The target is immunity protein 10 of a polymorphic toxin system from Burkholderia.

Target sequence: MDFRFFADVATYTVDDGIHVVGFADRDPPISYVILQRGVEDDEQDQALGHDTYYMEVCENGVAGYGGVESVSWRGEMLNIELAPDAAWAEGLGLVTIVVRATDGLEQVKQGLAAIFSGTPTRLRVD

Starting binder sequence: RFRHLAGLLSAYLELGLLPELFNEPSKQRIIDNFTDKYSPELREEFEEEYEELIEEYKEEWERRRQ

A model of the two together, with the target as the first chain:
Amino acid sequence: MDFRFFADVATYTVDDGIHVVGFADRDPPISYVILQRGVEDDEQDQALGHDTYYMEVCENGVAGYGGVESVSWRGEMLNIELAPDAAWAEGLGLVTIVVRATDGLEQVKQGLAAIFSGTPTRLRVD
Amino acid sequence: RFRHLAGLLSAYLELGLLPELFNEPSKQRIIDNFTDKYSPELREEFEEEYEELIEEYKEEWERRRQ
């Protein structure tokens, strides 16, 4: 199952020790992807399995930790492939974001690198 | 205390999505997403923090509309 949308907003913030990257359409804002990861892991997060990245997708509000096989940003096309065994994704295999936002994209790309750093996820950001 | 919750609400605010959370189904979805492995006590703490944070973010949302 595939999900595709145009992102008119793209943001990267570090909030309370969490890297947060978001993409959304604007009119009205219905479709989105949110990715987060702790700057540092703590014992509570490790015990709960929250010591990796988190992803949430607008399609039925599916969300979970881990399960991203690849992230490839080429031109304006951002493709996020989910692992077939990511139960939280409920059969979602590919998210395609057409990034129409033009402001702050270098910071957003830095955020993606930070979120997936040290994980098995294949990351390619042009 | 619950950093992933704060990060998520901040993302909703920055993306212009915060009002999508002003209903009971959305609240329950977020609580369930984060607390599936929590003890009942920790889940209750999370729910209390959610109520406090969502009100703070609602206030910031309203402030930005002015």

All structures here are predicted, and every judgment of binding is computed from them rather than measured.

The first mutant carries D36E, at a binder loop residue with no consistent target contact. It outperforms the starting binder in silico and becomes the parent sequence. E36 makes no lasting contact either, so any benefit is probably indirect. Elsewhere, binder F2 settles against target Q44 and L48 and binder H4 hydrogen-bonds to target Y65, while binder R29 and Y38 each give up a contact.

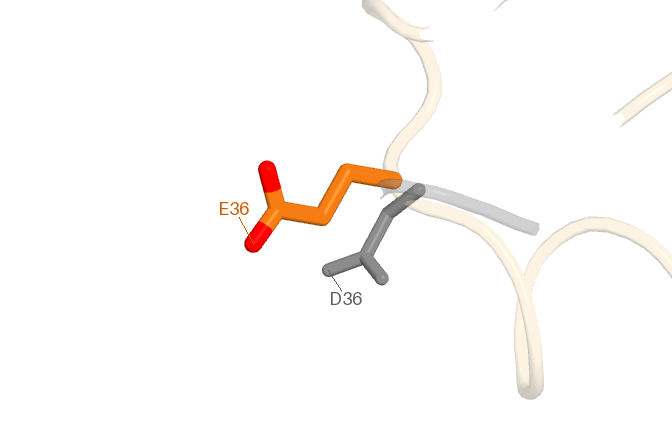
D36E, with no target residue near enough to draw; close-ups show the old side chain in gray, the new one in orange and target residues in blue. Only one of the repeated predictions is pictured each time, with dashes for its possible hydrogen bonds; only those that persist from model to model count as bonds in the text.

L15K alters a leucine in the binder's first helix that rests on target strand residues V9, G22, F23, A24 and I34. The change is predicted to be strongly deleterious, and no reliable bound arrangement emerges. Burying a charged amine on this largely nonpolar patch is probably too costly.

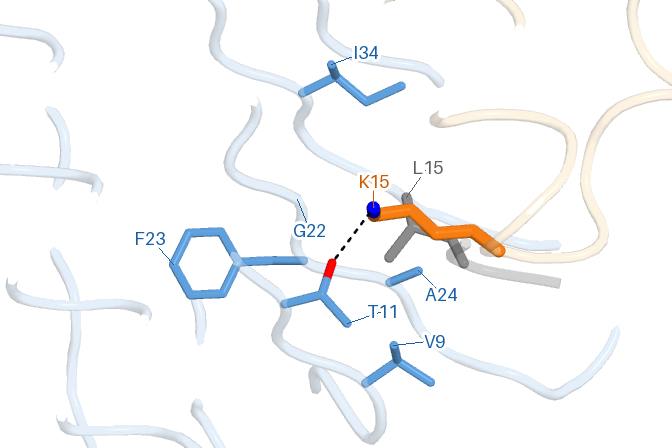
L15K beside target V9, G22, F23, A24 and I34.

Binder loop residue K37, which has no regular partner on the target, is next changed by K37N. This mutant underperforms in silico. The asparagine only grazes target L48, and although binder Y38 regains that leucine, the F2 contacts and the H4 hydrogen bond that came with D36E disappear. This loop may influence how distant residues sit.

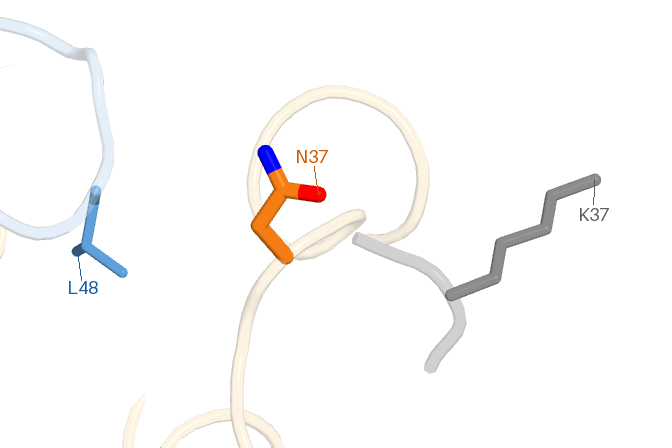
K37N near target L48, with the old binder overlaid on the new pose.

In the binder's third helix, F34 lies against target H50, Y54 and Y65, and its backbone hydrogen-bonds to H50. F34L is predicted to be neutral, and the parent sequence is retained. Leucine keeps the H50 and Y54 contacts but misses Y65. New contacts from binder H4 and Y38 may offset the smaller side chain.

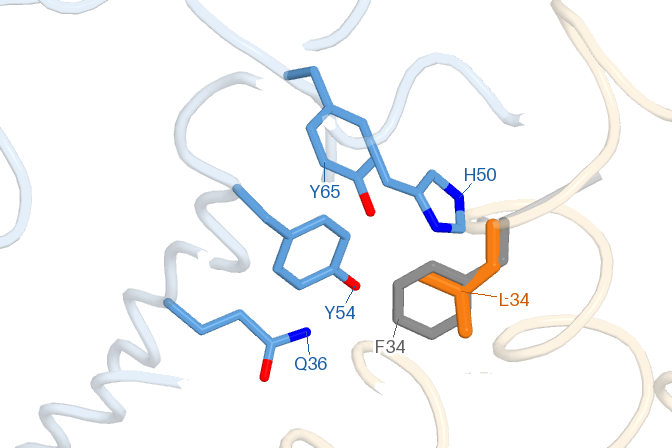
F34L among target Q36, H50, Y54 and Y65.

L17W enlarges a residue in the binder's second helix that touches target I30 and Y32. The computed effect is unfavorable. Tryptophan keeps both neighbors and adds target P29, but binder Y12 loses its hydrogen bond to target Y32, suggesting that the bulky ring disturbs the fit next door.

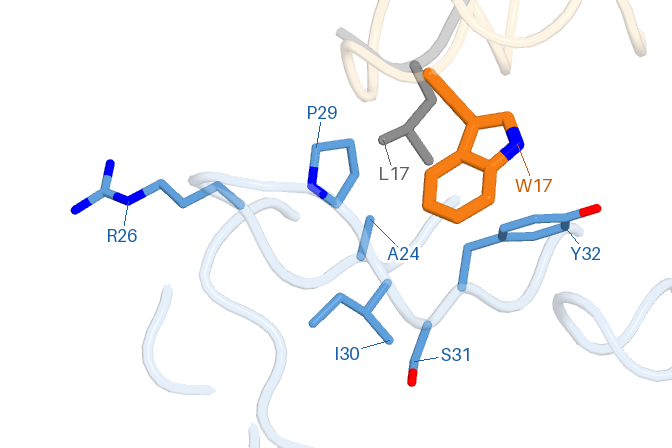
L17W with target P29, I30 and Y32.

A6, in the binder's first helix, only brushes target D15. The A6K mutant underperforms the parent sequence in silico. Lysine lies against target D16 without forming a salt bridge, so its length and charge appear to earn little on this acidic stretch.

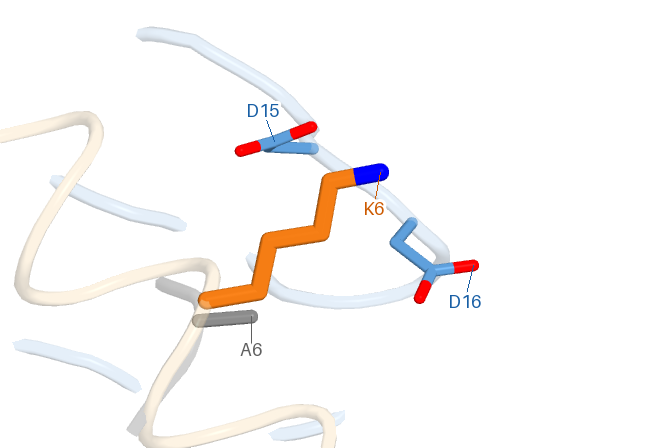
A6K next to target D15 and D16.

A6S replaces the same alanine, with its faint touch on target D15. It is predicted to be beneficial and joins D36E in the parent sequence. The serine hydroxyl hydrogen-bonds to D15, which seems to outweigh contacts lost by binder L8 and N33. Set beside lysine, serine suggests that a short donor suits this spot better than a long, charged one.

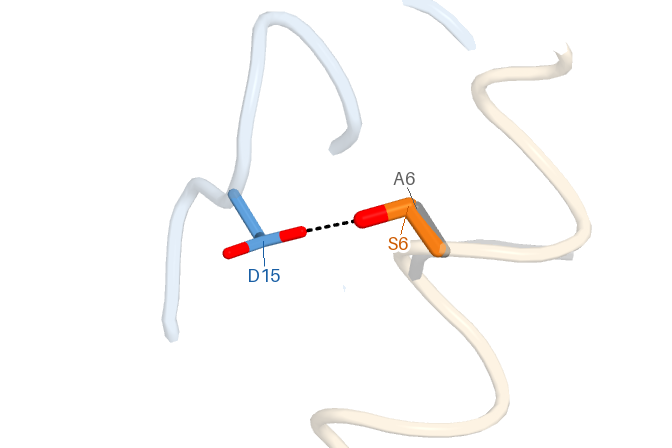
A6S next to target D15.

From the binder's third helix, R29 forms a salt bridge with target E56 and leans on E59 and N60. R29I is computed to be unfavorable. Isoleucine retains only the E59 contact, and binder N33 and F34 lose their hydrogen bonds to target Y54 and H50. The positive charge likely helps hold this helix against an acidic surface.

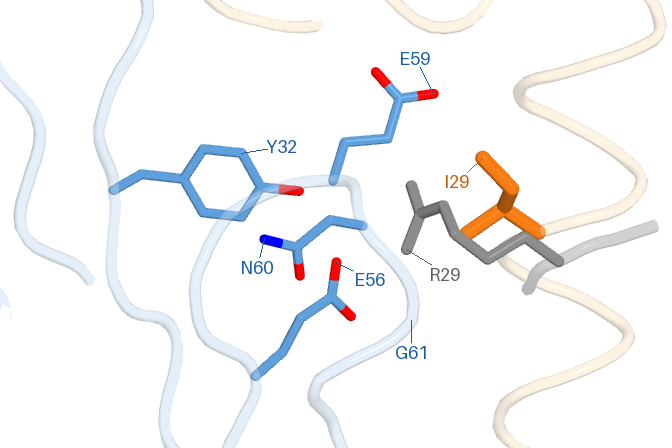
R29I with target E56, E59, N60 and G61.

A11Y puts an aromatic ring in the binder's first helix, where alanine meets target I34. The mutant underperforms badly in silico, and the prediction cannot place it on the target with any certainty. The helix probably lies too close to the target's strands to leave room for tyrosine.

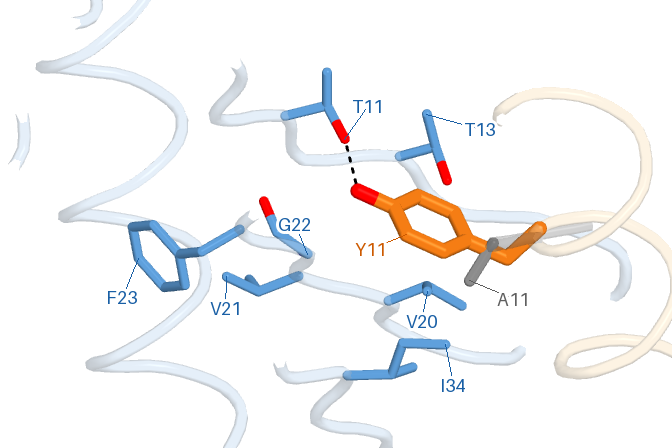
A11Y facing target T11, T13, V20, G22 and I34.

Near the binder's N-terminus, F2 covers target Q44 and L48. Changing it through F2L is predicted to be deleterious. Leucine holds neither contact, and neighboring R3 loses its salt bridge to target D45 and its hydrogen bonds to the backbone of target G17 and E40. The phenyl ring may anchor this whole end of the binder.

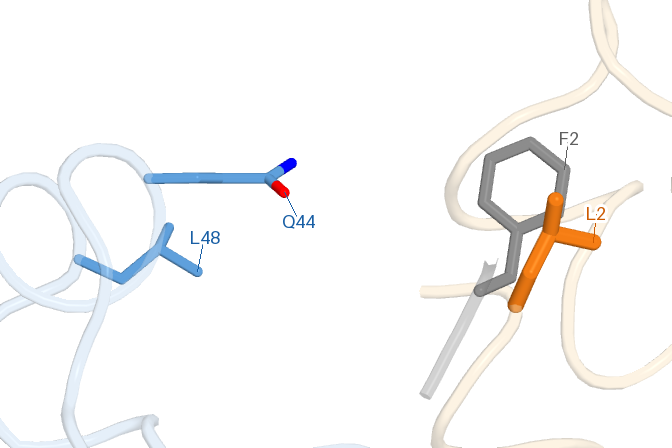
F2L beside target Q44 and L48.

F34M returns to the binder phenylalanine that sits among target H50, Y54 and Y65. The result is computed to be unfavorable. Methionine keeps the backbone hydrogen bond to H50 but otherwise touches only Y54, and binder N33 and Y38 each lose a contact. A flexible chain seems to cover this aromatic cluster less fully than a ring does.

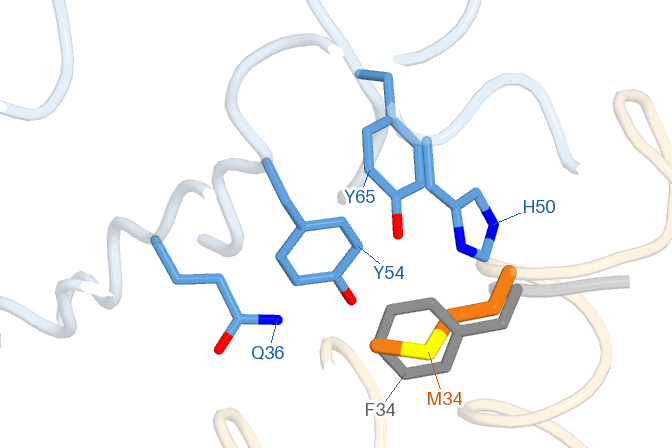
F34M among target Q36, H50, Y54 and Y65.

H4, in the binder's first helix, nestles against target I18, H50 and Y65, hydrogen-bonding to Y65, to the H50 backbone and, through its own backbone, to Q36. H4R underperforms by a wide margin in silico. Arginine keeps the Q36 bond and reaches target D45 for a salt bridge and the T52 backbone for a hydrogen bond. However, histidine's other contacts vanish, and binder F34 lets go of H50. A new ion pair apparently cannot replace a compact ring that both packs and hydrogen-bonds.

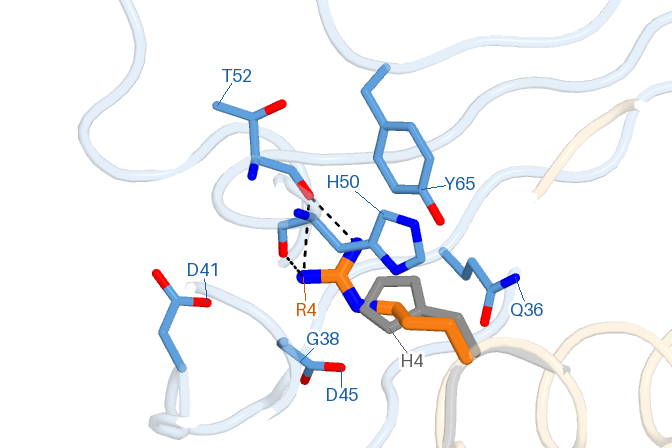
H4R with target Q36, D45, H50, T52 and Y65.

L17G removes the binder side chain that, in the current parent sequence, contacts target P29 and Y32. The predicted effect is severely deleterious. Glycine scarcely reaches P29, and the bond from binder S6 to target D15 is lost too. Glycine leaves a gap and may loosen the helix; together with tryptophan, it points to a preference for a medium-sized nonpolar residue.

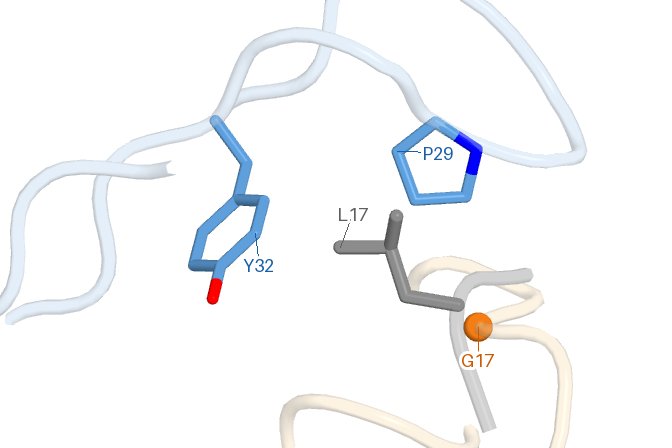
L17G near target P29 and Y32.

L15A shortens the binder leucine spanning target V9, G22, F23, A24 and I34. This is computed to be highly unfavorable. Only a glancing contact with V9 remains, and a new hydrogen bond from binder Y57 to target D15 does not compensate. Considering lysine as well, the patch seems to need both bulk and nonpolar character.

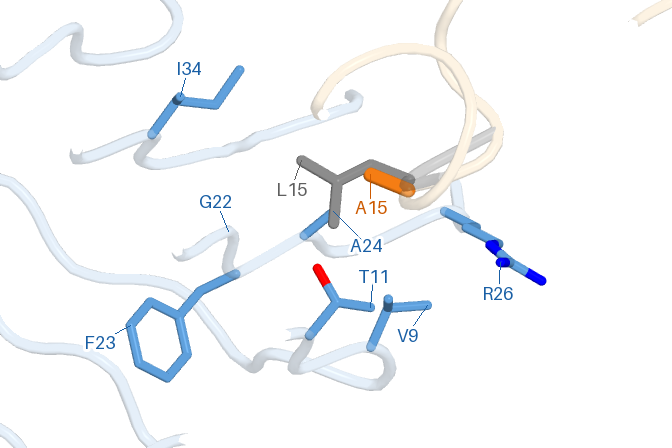
L15A over target V9, G22, F23, A24 and I34.

L8 of the binder's first helix touches target I34 and Y54, while its backbone hydrogen-bonds to target Q36. The L8N mutant outperforms the parent sequence in silico, so the change is carried forward with D36E and A6S. Asparagine preserves the backbone bond and adds hydrogen bonds to Q36 and target E56. Its amide likely satisfies polar groups that leucine cannot, which appears worth the lost nonpolar contact.

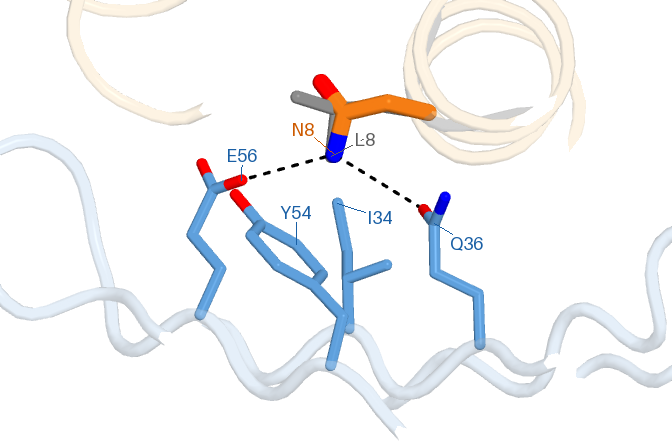
L8N among target I34, Q36, Y54 and E56.

F34L is tried again, now with S6 and N8 in the binder, where the phenylalanine still meets target H50, Y54 and Y65. This time it is predicted to be deleterious. Leucine touches both tyrosines and keeps the backbone bond, but no longer rests against H50. Neither leucine nor methionine covers the whole cluster, and whether leucine is tolerated seems to depend on the surrounding sequence.

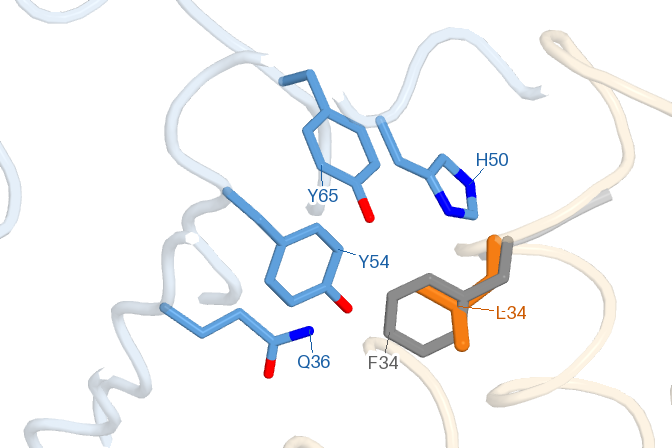
F34L in the N8-containing binder, with target Q36, H50, Y54 and Y65.

E20, in the binder's second helix, lies against target I30 and close to the like charge of target E59. E20Y underperforms in silico. Tyrosine removes the charge and contacts target P29 in place of I30. The contacts do not clearly explain the result, but relieving an apparent repulsion is not enough here.

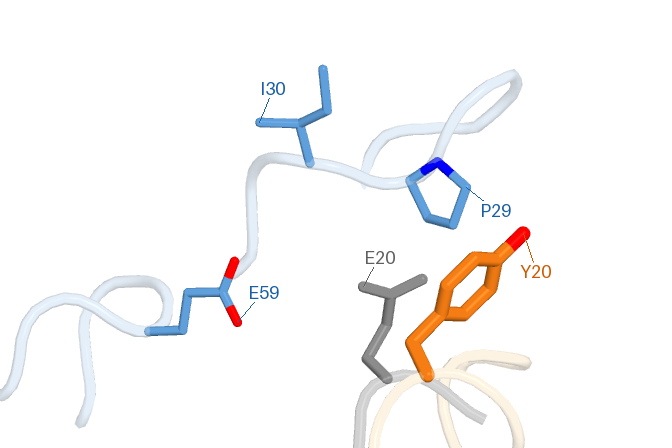
E20Y near target P29, I30 and E59.

L18I changes a residue of the binder's second helix that has no persistent target contact. It is computed to be very unfavorable. Isoleucine stays off the target too, yet binder S6, N8 and Y12 lose hydrogen bonds to target D15, Q36 and Y32, respectively. The beta-branched side chain may disturb the binder's own packing and shift its first helix.

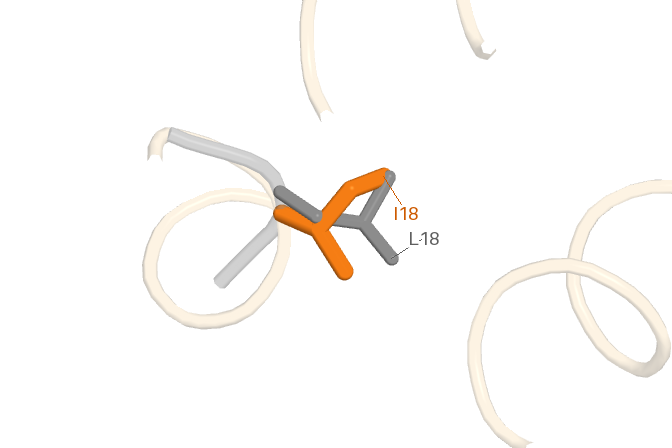
L18I, with no target residue near enough to draw.

The best design overall combines A6S, L8N and D36E. It far outperforms the starting binder in silico, and its interface is predicted with confidence.

Final binder sequence: RFRHLSGNLSAYLELGLLPELFNEPSKQRIIDNFTEKYSPELREEFEEEYEELIEEYKEEWERRRQ

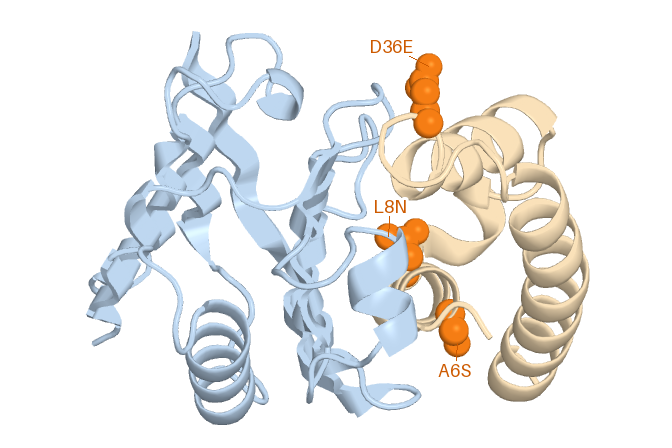
The final complex, with the target in pale blue, the binder in pale orange and the side chains that differ from the start as orange spheres.

The predictions favor a binder whose first helix fits closely onto the target's strands, with a tiny residue at position 11 over target I34 and a bulky nonpolar one at 15 over target V9, G22, F23 and A24. Binder position 17 wants a medium-sized nonpolar side chain beside target Y32, which binder Y12 also engages. Rings are preferred at binder F2, against target Q44 and L48, and at binder H4 and F34, around target H50 and Y65.

Polar parts of the target favor well-placed partners from the binder: serine at 6 for target D15, asparagine at 8 for target Q36 and E56, and arginine at 29 for E56. The predictions argue against lysine at binder positions 6 and 15, arginine at 4, large rings at 11, 17 and 20, and trimming 15 or 17. They also favor keeping binder L18, E36 and K37, which appear to matter without steadily touching the target.